Q: Cx9C motif-containing protein 4, from Passeriformes, presents a largely helical surface where nonpolar side chains lie among glutamines and charged residues. How does a minibinder cover the greasy parts without stranding polar groups away from water?

The target sequence is: MSRKDPCQKQACEIQKCLQANNYLESKCEAALQEMRKCCARYTKGRSVCCSGFEREEREREKAKLTSKGISPPPQ

The starting binder, 79 residues long, is: SLQMRLLKRAFKLLNIENPYWISLARTEMSEEEVLREMNDVFRRLVRRLREQGASPEVVRRVEAHFRSLVREFRRAMAQ

The predicted pose of the binder on its target:
């Protein structure tokens, strides 16, 4: 029996959600959040599946902060 | 621009998926079954990109990247 990555199940759920939603990432926020939680628990190379995900999440957070800094307040 | 955002998004998704595909082929699925799944995923991704307004050039660039990942996958399985 092969040793499975501790976050492989969460990675699988992202794939399922993307496939069901024509790869529209915004419809899969719940699955992405679960992967984010799992990767927070298994840092420092304890999950191979998390290495690419964490890098892409840092890029997403940078882009989000840049956008957010321009938004006017409501009212 | 829209075209650059679509290209970057598609590359990111494929790069996130690559370790997962290799893990599948090493655990419970055959190389051929995983390759069929990879091709199916790619076709769905291209369909989505076109729906979002991707140019033929962006589609060709994403296809070239996918073919590169398939070559890497096959090399990993040949070891």
């Amino acid at each position: 029996m092969s040793r499975k990555d501790p976050c492989q199940k969460q990675a699988c759920e992202i794939q399922k959600c993307l496939q069901a939603n024509n790869y529209l990432e915004s419809k899969c926020e719940a699955a992405l959040q679960e992967m984010r939680k799992c990767c927070a628990r298994y840092t420092k190379g304890r999950s191979v599946c998390c290495s690419g995900f964490e890098r892409e999440e840092r890029e997403r957070e940078k882009a989000k902060l840049t956008s957010k800094g321009i938004s006017p307040p409501p009212q | 621009s829209l075209q650059m955002r679509l290209l970057k998004r598609a590359f990111k998704l494929l790069n996130i998926e690559n370790p997962y595909w290799i893990s599948l082929a090493r655990t419970e699925m055959s190389e051929e079954e995983v390759l069929r799944e990879m091709n199916d995923v790619f076709r769905r991704l291209v369909r989505r990109l076109r729906e979002q307004g991707a140019s033929p050039e962006v589609v060709r660039r994403v296809e070239a990247h996918f073919r590169s990942l398939v070559r890497e996958f096959r090399r990993a399985m040949a070891q």

A: We can compare variants, each against the incumbent, meaning the best design so far. All structures and outcomes here are computed predictions about the interface, not measurements. I mark target residues as such; all others belong to the binder.

Q: Does L13F leave binding unchanged?

A: No, predicted binding goes up. In the binder's first helix, L13 rests against target L18 and Y23. Phenylalanine keeps both and also reaches target Q15, so its broader ring plausibly covers this patch more fully. Elsewhere, R9 meets target Y23, and Q52 hydrogen-bonds to the backbone of target N22. This variant becomes the incumbent.

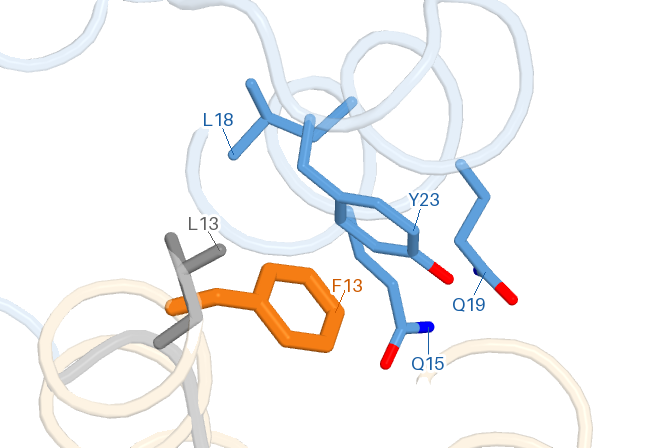
L13F near target Q15, L18, Q19 and Y23, with the old side chain gray, the new one orange and target residues blue. The close-ups each come from a single predicted structure, whose polar contacts are dashed; the description keeps to bonds found in a majority of the models.

Q: Is binding preserved, improved or reduced following R9E/Y20F/L24K/E37K?

A: Greatly reduced, in the prediction. In the incumbent, R9 touches target Y23, Y20 lies against target Q8, A11, C12 and C49, L24 meets target Q8, and E37 grazes target Q15. The variant cannot be placed reliably, so its contacts are unknown. Losing the tyrosine hydroxyl or rearranging the charges could be responsible, but this trial cannot separate them.

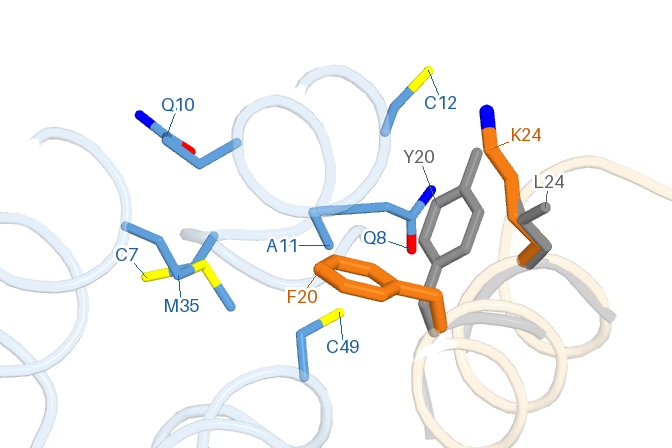
Y20F and L24K overlaid on the incumbent's pose, with target residues including Q8, A11, C12 and C49.

Q: What is your verdict on E37M/V41S/R48S: a help, a hindrance or neither?

A: A predicted help, and all three carry forward. They sit in the second helix. V41 only brushes the target, whereas S41 hydrogen-bonds to target Q15 and Y23. R48 contacts target N22 and Y23; the shorter S48 stays with that asparagine and bonds to its backbone. M37 has no steady partner. Y20 and W21 gain contact with target Q15 as F13 loses it, and R9 and K12 slip from target Y23 and E25, respectively. Smaller side chains may let the helix settle closer, though the credit belongs to the set.

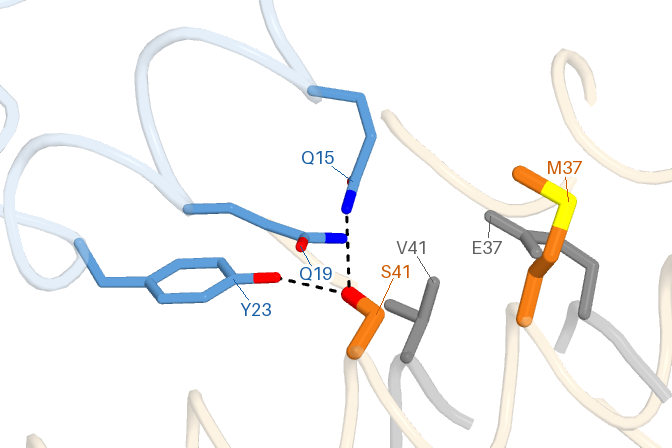
V41S and E37M beside target Q15, Q19 and Y23.

Q: Any binding penalty from P19H?

A: Yes, a large predicted penalty. P19, in the first helix, nestles against target V48 and C49, and histidine keeps only the valine. N15 and I16 also lose contact with target E56, and S41 loses its bond to target Q15. A larger, polar ring probably fits poorly where the compact proline sits, disturbing its neighbours.

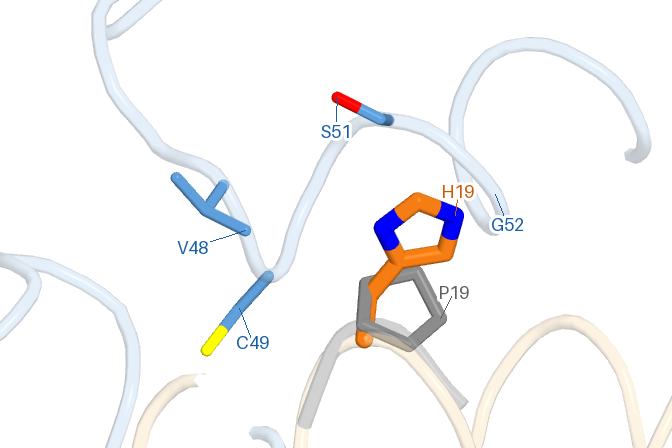
P19H with target V48, C49, S51 and G52.

Q: Does binding stay the same with E28G?

A: No, computed binding goes down. E28, late in the first helix, forms a salt bridge with target K4 and a hydrogen bond to target Q8. Glycine holds no lasting contact. The missing carboxylate is the likely cause, and glycine's flexibility may also loosen the helix.

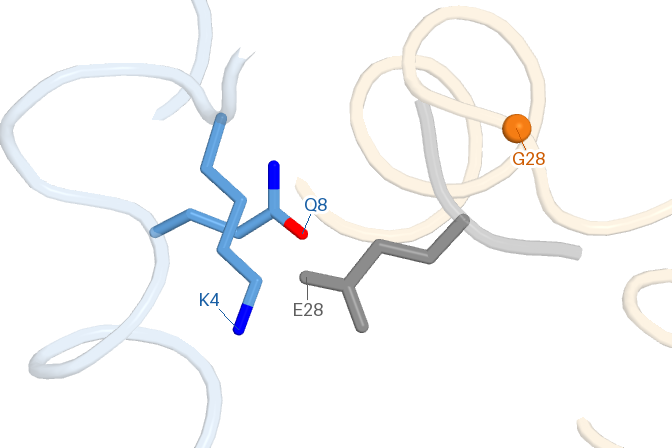
E28G with target K4 and Q8.

Q: Does F13H/T27L/L45V preserve, improve or reduce binding?

A: It sharply reduces predicted binding. The incumbent sets F13 against target L18, Y23 and E25, and L45 against target Y23, while T27 touches target K4 and hydrogen-bonds to target Q8. No trustworthy arrangement emerges for the variant. Histidine is more polar than phenylalanine, leucine lacks threonine's hydroxyl, and valine has less reach than leucine; any of these might contribute.

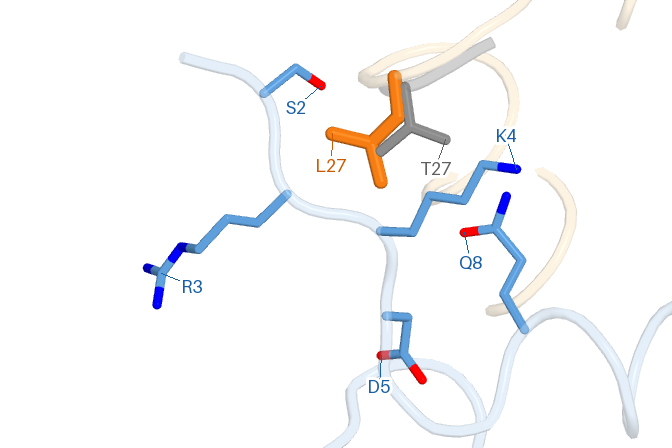
T27L overlaid on the incumbent's pose, near target S2, R3, K4, D5 and Q8.

Q: Is E17L a help, a hindrance or neither?

A: A help, as modelled, and it joins the incumbent. E17, in the first helix, hydrogen-bonds to target Y23; leucine instead lies against target Q15. W21 now hydrogen-bonds to that glutamine and M37 touches it, while S41 gives up its side-chain bonds to target Q15 and Y23. Burying a carboxylate costs favorable interactions with water, so a nonpolar residue may suit this spot even at the price of hydrogen bonds.

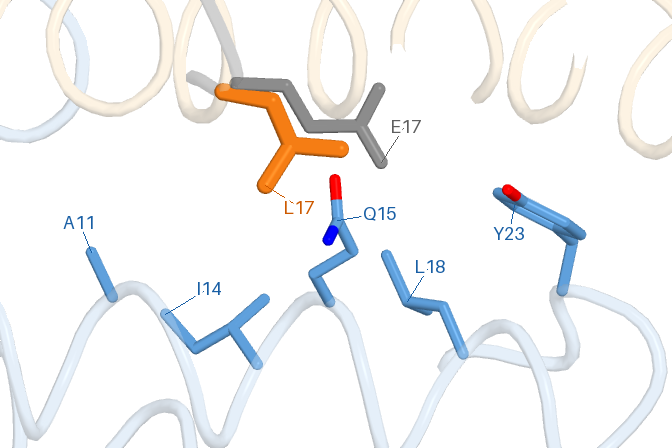
E17L among target A11, I14, Q15, L18 and Y23.

Q: Does R9S carry a binding penalty?

A: None is predicted, and no bonus either. R9, in the first helix, only skims target Y23 and E25. Serine hydrogen-bonds to target E25, and Q52 gains contact with target L24. A bond at the rim may simply replace one with water. The incumbent keeps R9.

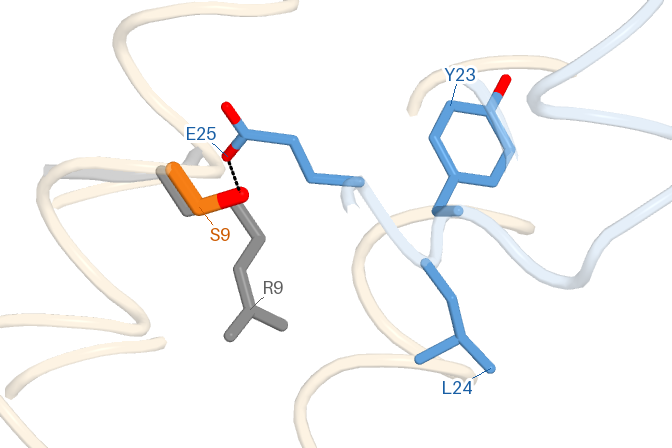
R9S near target Y23, L24 and E25.

Q: Does Y20Q/M37Q/L45Y leave binding unchanged?

A: No, predicted binding falls steeply. In the incumbent, Y20 spans target Q8, A11, C12, Q15 and C49, M37 meets target Q15, and L45 leans on target Y23. The variant has no dependable placement to compare. Removing the broad ring at position 20 is a reasonable suspect, but so is crowding at 45, and no substitution is isolated.

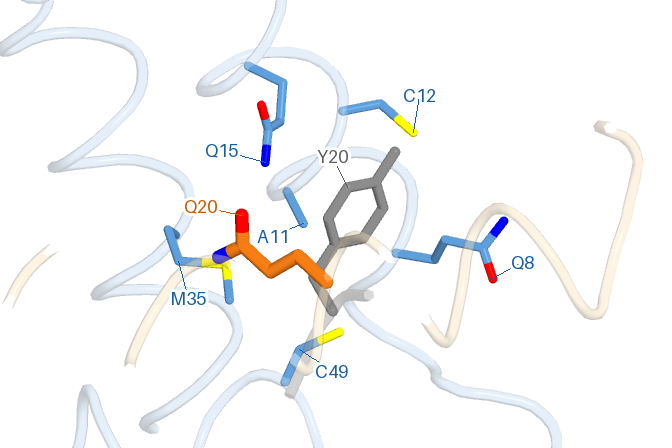
Y20Q with target residues including Q8, A11, C12, Q15 and C49.

Q: Is binding preserved, improved or reduced after I16H?

A: Much reduced, by the computation. I16, in the first helix, presses against target F53 and E56. Histidine touches target G52 and F53 and hydrogen-bonds to target E56, but N15 loses its hold on that glutamate. Farther off, S41 trades its backbone bond to target Y23 for side-chain bonds to target Q15 and Y23. The position seems to need a nonpolar shape for which new hydrogen bonds do not compensate.

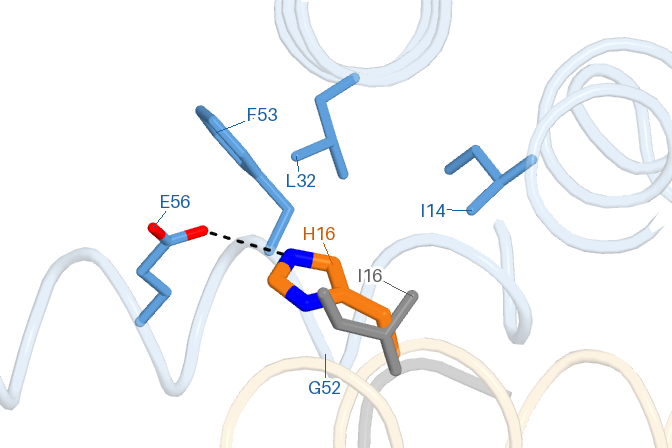
I16H among target I14, L32, G52, F53 and E56.

Q: Your verdict on F11Y: help, hindrance or neither?

A: Neither, really, in the prediction. F11, in the first helix, hardly reaches target E56, and tyrosine makes no consistent contact. S41 regains a bond to target Q15 without evident benefit. Position 11 appears peripheral, and the incumbent stands.

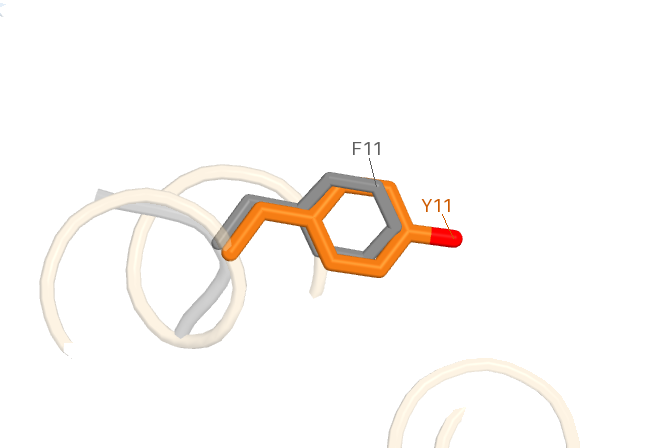
F11Y, with no target residue near enough to be drawn.

Q: Any penalty from K12R/N15Y/L24H?

A: Yes, a heavy one is predicted. All three lie in the first helix. R12 keeps the lysine's salt bridge to target E25 and adds one to target E57, but brings its positive charge near target R60. Y15 touches target E56 without the asparagine's hydrogen bond. H24 bonds to target Q8, which leucine only grazes, while E28 loses its own bond there and Y20 parts from target Q15. Repulsion and displaced bonds could each outweigh the gains.

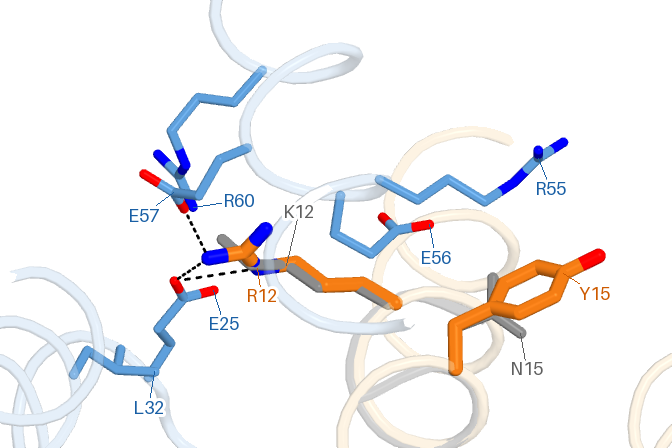
K12R and N15Y with target residues including E25, E56, E57 and R60.

Q: Is binding unchanged by R9L/K12G/P19A/E51L?

A: No, modelled binding drops a long way. G12 loses the salt bridge to target E25, and L51, in the second helix, loses the hydrogen bond to target N22. L9 makes firmer contact with target E25 than arginine does, and A19 retains proline's partners, target V48 and C49. The lost polar links may matter, as may changed backbone flexibility at 12 and 19.

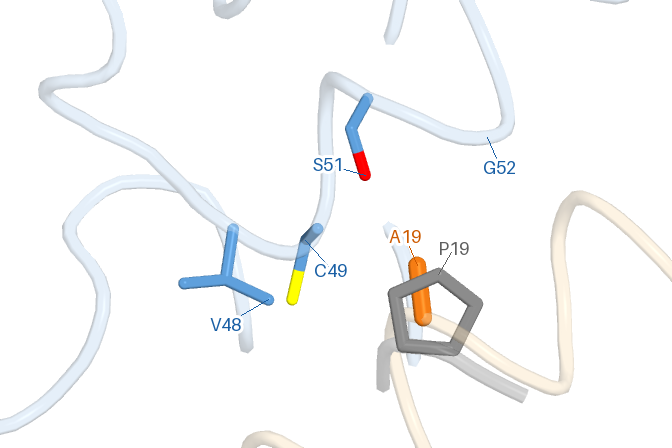
P19A beside target V48, C49, S51 and G52.

Q: And following P19L/R44T/Q52Y, is binding preserved, improved or reduced?

A: Predicted to be greatly reduced. L19 keeps target V48 but shifts from target C49 to S51. In the second helix, T44 retains arginine's contact with target Y23 and adds a hydrogen bond to target Q19, while position 52 stays marginal. These contacts hardly explain so large a drop, though losing proline again accompanies a setback.

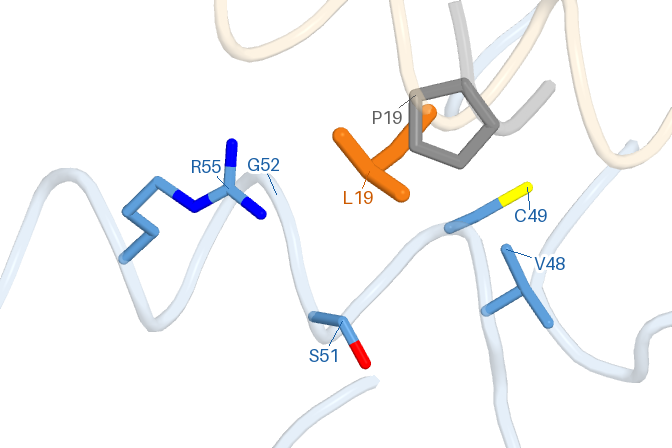
P19L with target V48, C49, S51, G52 and R55.

Q: Would you call R9A/F13I/P19G/M37E a help, a hindrance or neither?

A: A hindrance to predicted binding. A9 stays at the fringe, I13 keeps target L18 and E25 but loses target Y23, and G19 only brushes the patch that proline covers. E37 gives up methionine's contact with target Q15. Hydrogen bonds from W21 to target Q15 and from T27 to target Q8 also disappear. The interface seems to loosen in several places, with no single culprit established.

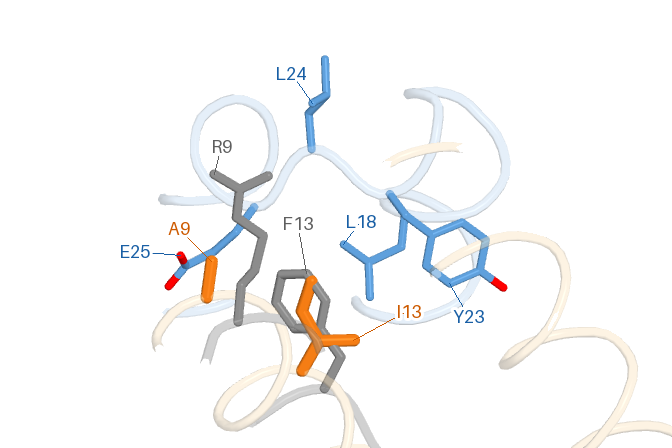
F13I and R9A near target L18, Y23, L24 and E25.

Q: Any binding penalty from R9K/K12Y/F13I/S41A?

A: None; the prediction is a bonus, and this becomes the incumbent. Y12 gives up the lysine's salt bridge but stretches across target E25, E56, E57 and R60, hydrogen-bonding to target E57. A neutral ring may suit this patch of mixed charges. K9 settles against target E25, I13 holds target Y23 and E25 while releasing target L18, and A41 rests on target Y23 in place of serine's backbone bond. Because F13I appears in both a losing and a winning set, its own effect remains unknown.

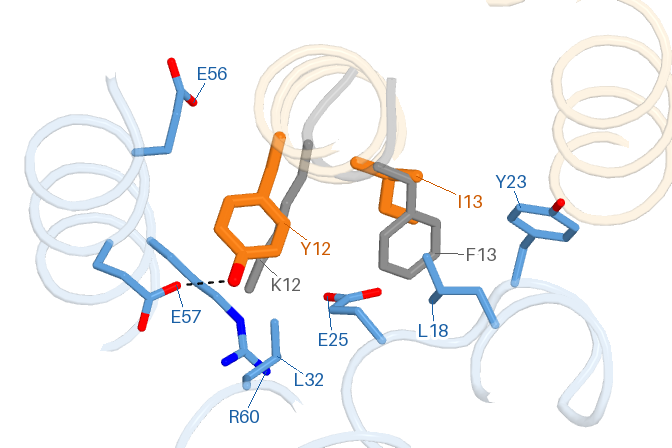
K12Y and F13I with target residues including Y23, E25, E56, E57 and R60.

Q: Which design comes out best overall?

A: That one, which is predicted to bind far better than the start. It carries R9K/K12Y/L13I/E17L/E37M/V41A/R48S.

Its sequence is: SLQMRLLKKAFYILNILNPYWISLARTEMSEEEVLRMMNDAFRRLVRSLREQGASPEVVRRVEAHFRSLVREFRRAMAQ

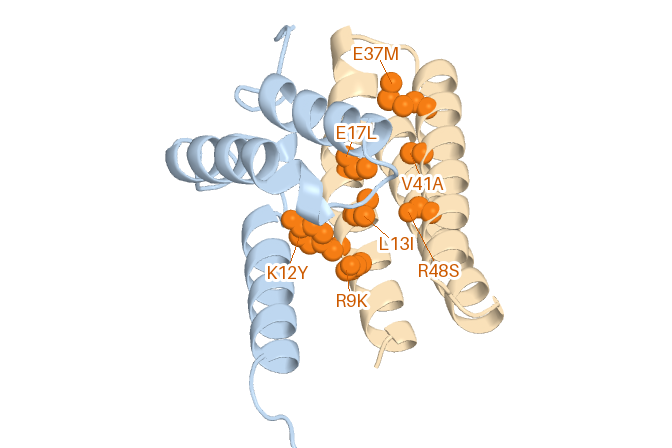
The whole final complex, with the target pale blue, the binder pale orange and side chains that differ from the start as orange spheres.

Q: So what does this target want from a binder?

A: The predictions favor a nonpolar centre on the first helix: I16 against target F53, L17 against target Q15, and compact P19 beside target C49. Single substitutions support each, as they do the acidic E28 beside target K4 and Q8. Y20 spreads its ring along the target helix from Q8 to Q15, although its contribution is never isolated.

With less certainty, they favor tyrosine at 12 across the charged patch, a sizeable hydrophobic residue at 13, and small side chains at 41 and 48, where the second helix, along with R44 and L45, meets the target's N22 and Y23 loop. Hydrogen bonds surround this centre, from N15 to target E56, W21 to target Q15, S23 and T27 to target Q8, and E51 to target N22.

Positions 9 and 11 look tolerant. The predictions argue against histidine at 16, glycine at 28 and replacing P19, and against adding a hydrogen bond at the expense of a good nonpolar fit.